The target is ribosome maturation factor RimM.

Target sequence: MTEYFELGRILKPQGIKGEVKLDAFTDGLSRFLDLEFVYFKKTEYERVDIENARIDARYAYLKLRGIDTRDDAEKLRGTLLYIDRAHAAKLPEGAFYIQDLIGCTVKDDTGKALGILQDILQNGAADVYVVKLEKGTCMFPAVGHIVLVRDIENGVITVDAQRLAEVAVYDI

Starting nanobody (VHH), numbered sequentially: QLQLVESGGGLVQAGGSLRLSCTASGSTSFMGWFRQGPGKEREFVAVIFEIIGEQYYVDSVKGRFTISRDNAKNTLYLQMNSLKSEDTAVYYCAAKNRLPEIRQYWGKGTRVTVSS

Backbone model:
Amino acid sequence: MTEYFELGRILKPQGIKGEVKLDAFTDGLSRFLDLEFVYFKKTEYERVDIENARIDARYAYLKLRGIDTRDDAEKLRGTLLYIDRAHAAKLPEGAFYIQDLIGCTVKDDTGKALGILQDILQNGAADVYVVKLEKGTCMFPAVGHIVLVRDIENGVITVDAQRLAEVAVYDI
Amino acid sequence: QLQLVESGGGLVQAGGSLRLSCTASGSTSFMGWFRQGPGKEREFVAVIFEIIGEQYYVDSVKGRFTISRDNAKNTLYLQMNSLKSEDTAVYYCAAKNRLPEIRQYWGKGTRVTVSS
């Protein structure tokens, strides 16, 4: 399982007192109002405390400890921020982090390994899983009669072989 | 053997429009459109999942391309608007036959060239 989750990317300085504008990778910006710290990734994950947070309709704005001027904030442009699993939001029953699903082995219910979950498309009513095969890719809707089990602890997603064969789109 | 025949490709100026068609020789479940640009791997453009009634597009064509079908004519369409030079590619239709063995088939492709 993933120990650190990408939380967002710093876009630019905001103002002259070190605040940074963040493009968040999460749906719920209000969580930034409750966070006490985030991580930078350099050689290792390094904790940085949040002194203040505010949000608008699309962005979060963070004042990070030690980042006090526009020049300080400018050096952080493009930097990814992380949160550890222990402080990530608790998910409702049956929900999964996308970052836990990406990289799982996809197998069918006969035990045949198909490939690795490479991407999830979220532009419609249902998510679409994109699986990297040995040769090429396949795509299918991640609905309950197709995706049977999401075992993120073992990194395995199980699909119904028959339903998959009827629906999947292959590029091979 | 299911046969898929694409048509509607050609040379068009940037900003222009084309409509691609794919006609199937038999009963089919259309899957979508793919394309292969010069020196690139084939990529999906637009796909249909009948079971959920939804269409999905690659990000680069969202808002410009529309996939649709006419079951009475056994034909799949791709309406391409606001064409860009990066849309230059051979476009392929994909579909599955319904019976007796479910198998995915490809058309031979139709070339689209977008000039600046």

All structures and binding effects described here are computed predictions, not experimental measurements.

The first trial combines F49->Y, I52->V and L99->G. Binder F49 rests against target V128, M139, F140, P141, V167 and V169, I52 touches target P141, and L99 has no stable contact. The predicted effect is strongly negative. The variant cannot be placed reliably on the target, and this trial alone cannot apportion the blame.

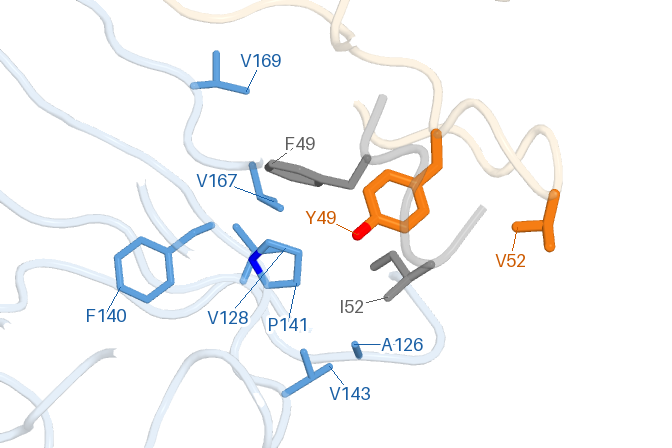
F49->Y and I52->V overlaid on the incumbent's pose near target V128 and P141, with old side chains gray, new ones orange and target residues blue. In every panel, a dashed line is a polar contact in that particular model; only those that persist from model to model count as bonds in the text.

The second trial makes F49->Y alone, at the same hydrophobic patch. This variant also underperforms badly in silico, with no dependable binding mode. Tyrosine adds only a hydroxyl, so the likely cost is burying a polar group in a snug, nonpolar site.

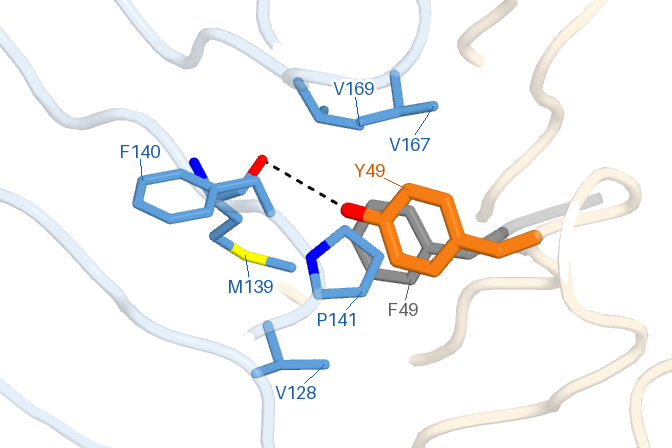
F49->Y among target V128, M139, F140 and P141.

Q104->W replaces a binder glutamine that lies against target Y170 and hydrogen-bonds to its backbone. The predicted effect is sharply negative, and no convincing complex forms. The bulky indole probably cannot reproduce the amide's bond in the space available.

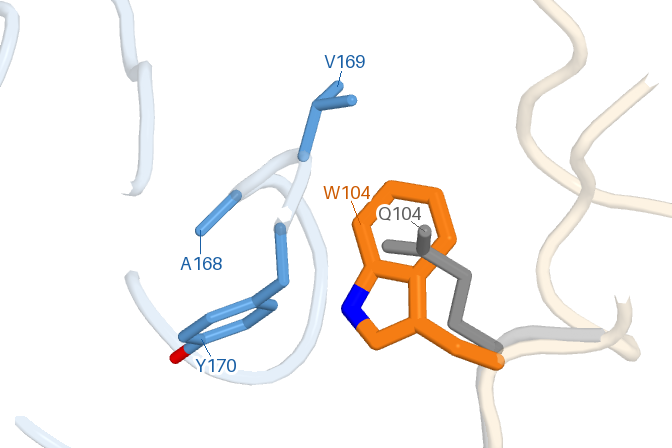
Q104->W overlaid on the incumbent's pose beside target Y170.

M31->Y puts an aromatic ring where the binder's methionine touches target V169. In silico, it underperforms the incumbent. Tyrosine still touches V169, so the contacts do not explain the loss.

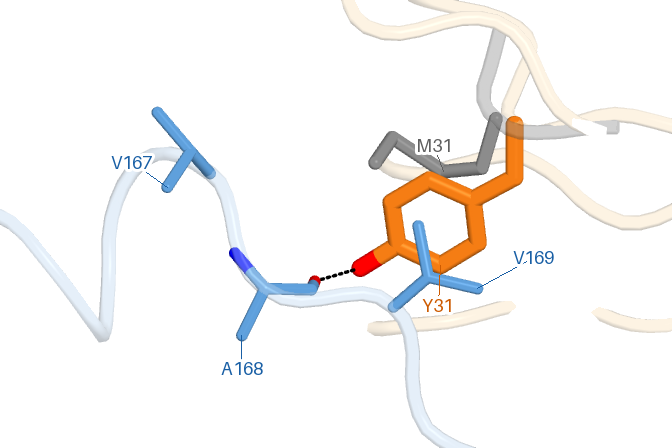
M31->Y near target V167, A168 and V169.

K96->V exchanges a binder lysine that hydrogen-bonds to the backbone of target A165 and A168. The predicted effect is negative. Valine makes no lasting contact, and although binder R98 now bonds to the backbone of target A165 and E166, it apparently does not compensate. A long, positively charged donor seems suited to the carbonyls at the end of this short helix.

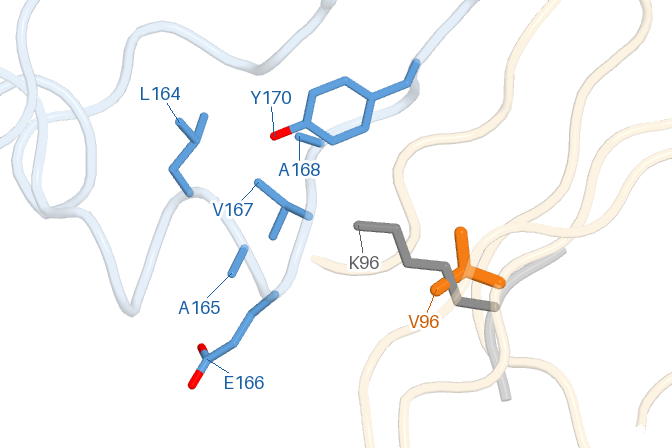
K96->V beside target A165, E166 and A168.

I51->A, I52->L and R98->Y are tried together. The binder's two isoleucines touch target V167 and P141, respectively, while R98 has no consistent partner. The variant underperforms severely in silico, and its placement is uncertain. Disrupted hydrophobic packing is plausible, but no single replacement can be held responsible.

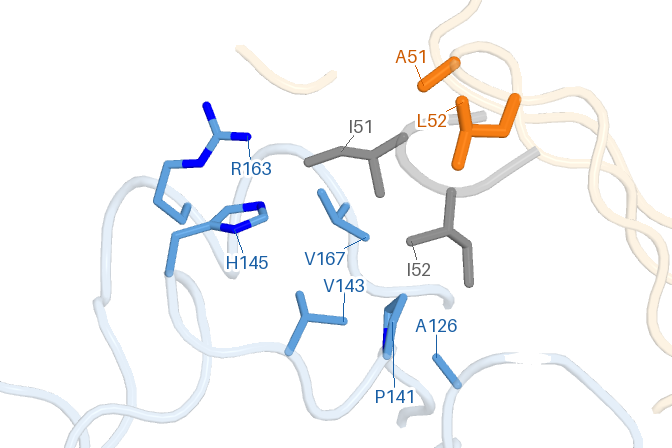
I51->A and I52->L overlaid on the incumbent's pose near target P141 and V167.

The next trial combines I52->V, G53->N and I102->P. Binder I52 touches target P141, G53 has no stable contact, and I102 meets target E166. The predicted effect is positive, and all three pass into the new incumbent. V52 touches target A126 and P141, N53 remains unengaged, and P102 keeps the E166 contact. Elsewhere, binder S29 bonds to the E166 backbone and F30 settles against target A168 and V169, while binder M31 loses target V169 and Y56 loses target G124. The loops may have shifted favorably, though the individual contributions are unresolved.

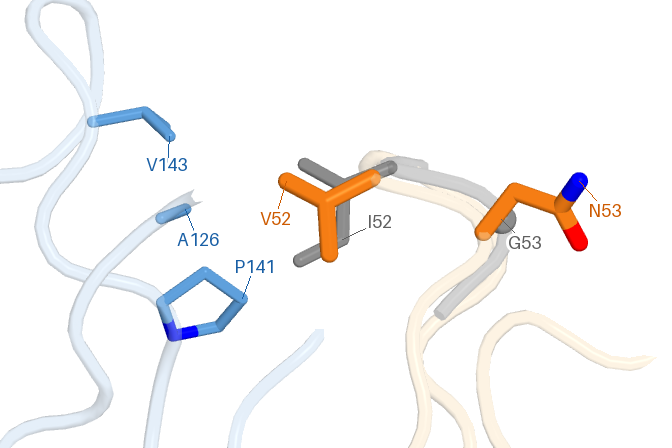
I52->V and G53->N near target A126, P141 and V143.

Y56->L replaces a binder tyrosine that contacts target L121, N123, A126 and V128 and hydrogen-bonds to the A126 backbone. The variant underperforms in silico. Leucine retains only L121 and V128, and binder F44 loses its contact with L121. This partly polar site appears to need the ring's reach and its hydroxyl.

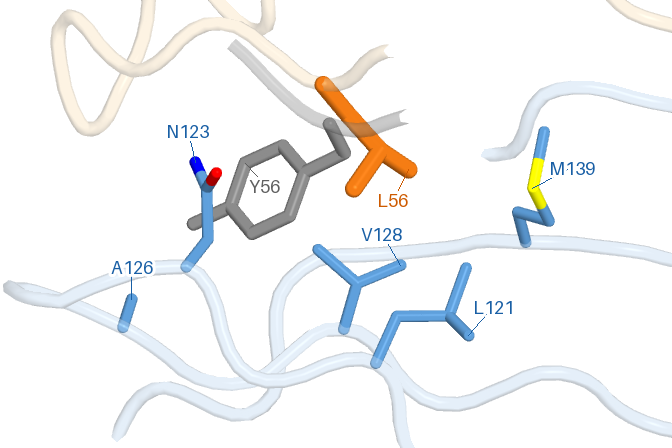
Y56->L among target L121, N123, A126 and V128.

Y56->N, P102->R and Q104->Y alter that same tyrosine along with the binder residues facing target E166 and Y170. A large negative effect is predicted, with no reliable arrangement of the complex. Positions 56 and 104 have each been sensitive alone, so lost backbone hydrogen bonds may contribute.

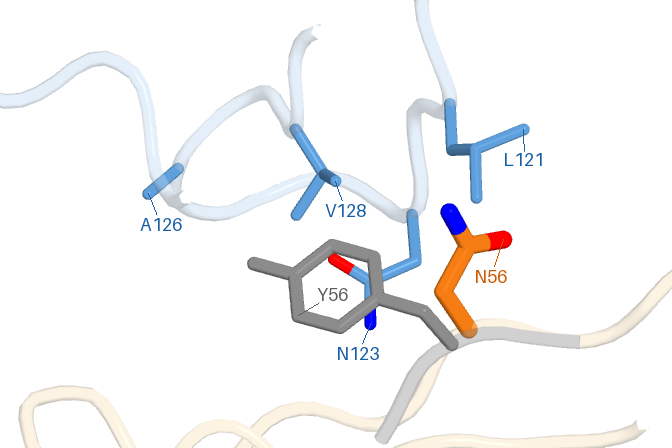
Y56->N overlaid on the incumbent's pose near target N123 and A126.

S29->F replaces the binder serine bonded to the backbone of target E166. The predicted effect is neutral, and the incumbent stays. Phenylalanine leans on E166 instead, and binder F30 gains target V167, so added packing may offset the lost bond.

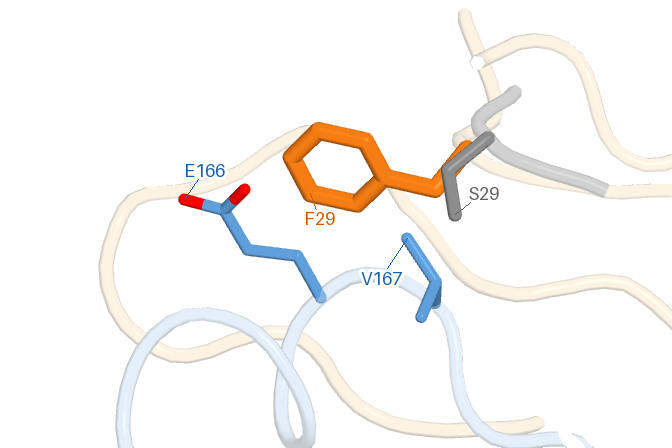
S29->F beside target E166 and V167.

V52->I restores the starting residue where the binder's valine touches target A126 and P141. It outperforms the incumbent by a wide margin in silico and is carried forward. I52 touches only P141, binder S29 gains target V167, and binder I51 loses a contact with P141. The extra carbon may fit the proline ring better, though the contacts hardly explain so large a gain. The earlier triple replacement therefore probably owes its advantage to N53, P102 or both.

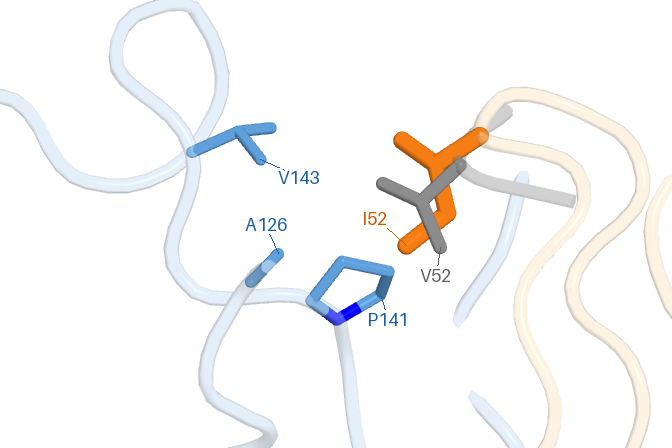
V52->I near target A126, P141 and V143.

L99->P changes a binder leucine that only grazes target E166. The predicted effect is positive, making this variant the incumbent. Proline sits against E166, and its constrained backbone may help hold the binder's loop in a suitable shape.

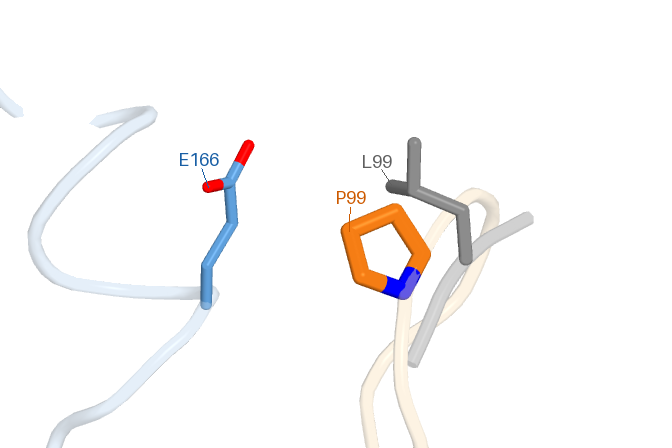
L99->P beside target E166.

F49->M, Q55->Y and Y56->R follow together. Binder F49 occupies the hydrophobic patch, Q55 bonds through its backbone to target N123, and Y56 lies against the loop bearing that residue. In silico the variant underperforms heavily, with no trustworthy placement. Removing both aromatic anchors is a likely cause, although the three effects cannot be separated.

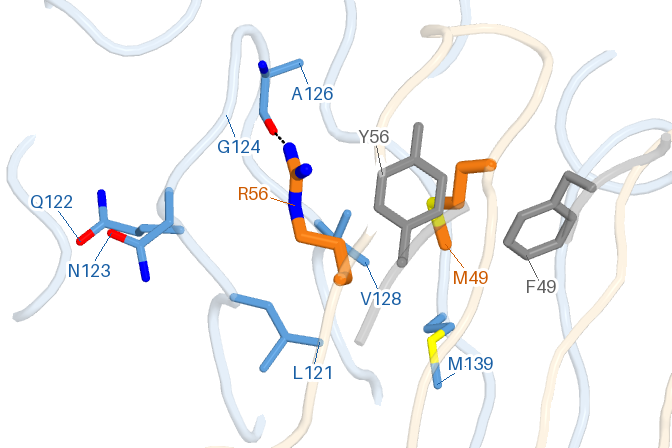
Y56->R and F49->M near target L121, N123, V128 and M139.

Another trial joins I52->V, Q55->A and P99->Y, at binder positions contacting target P141, N123 and E166, respectively. The predicted effect is negative. A55 preserves the backbone bond, but V52 merely brushes target A126 and P141, and Y99 has no persistent contact. Looser packing at 52 and 99 would agree with the single replacements there.

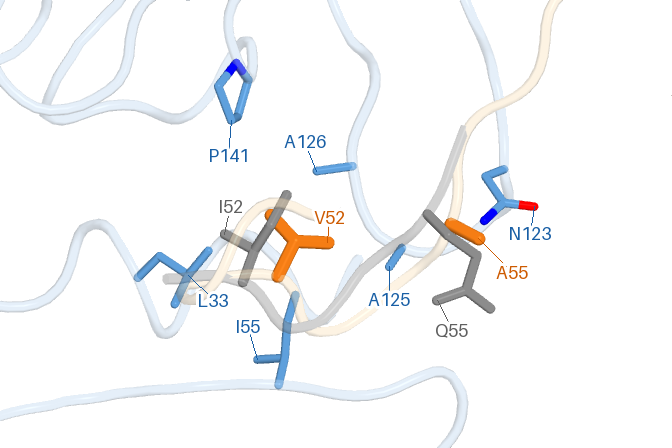
I52->V and Q55->A near target N123 and P141, with the incumbent overlaid on the variant's pose.

I51->V shortens a binder side chain resting on target V167. The variant performs about level with the incumbent in silico and is not adopted. Valine keeps the contact, suggesting that the extra carbon matters little here.

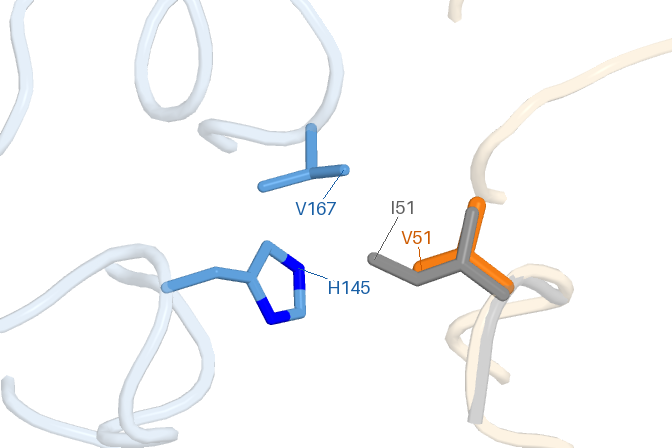
I51->V near target H145 and V167.

The best design of the series carries G53->N, L99->P and I102->P, and it far outperforms the start in silico, with a confidently modelled interface.

Its sequence is: QLQLVESGGGLVQAGGSLRLSCTASGSTSFMGWFRQGPGKEREFVAVIFEIINEQYYVDSVKGRFTISRDNAKNTLYLQMNSLKSEDTAVYYCAAKNRPPEPRQYWGKGTRVTVSS

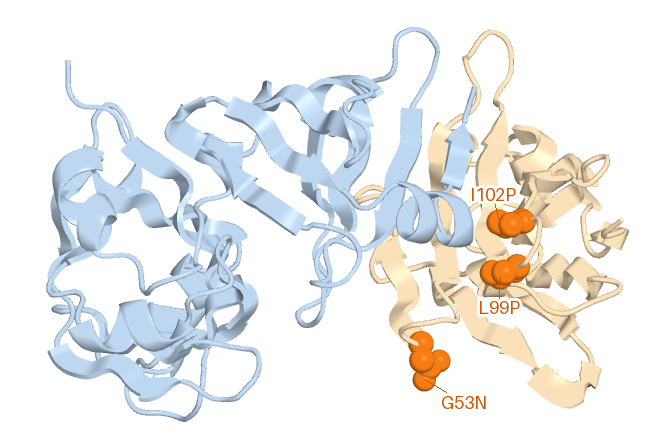
The whole final complex, with the target pale blue, the binder pale orange and side chains that differ from the start as orange spheres.

Against RimM, the predictions favor a hydrophobic center bordered by hydrogen bonds to the target's backbone. The center calls for phenylalanine at binder position 49, against target V128, M139, F140, P141 and V169, and isoleucine at 52, against P141. Around it, the preferred binder residues are Y56, bonding to target A126, K96 to target A165 and A168, and Q104 to target Y170. Proline is favored at 99, beside target E166, whereas binder P102 and N53 are supported only as a pair. Binder F30, F34 and F44 add packing and R42 forms a salt bridge with target D171, though none is varied here.

Binder position 29 tolerates phenylalanine and 51 tolerates valine, without predicted gain. The predictions argue against a hydroxyl at 49, shortening 52 to valine, tyrosine at 31, and exchanging the hydrogen-bonding side chains for aliphatic ones at 56 and 96 or a bulky aromatic at 104.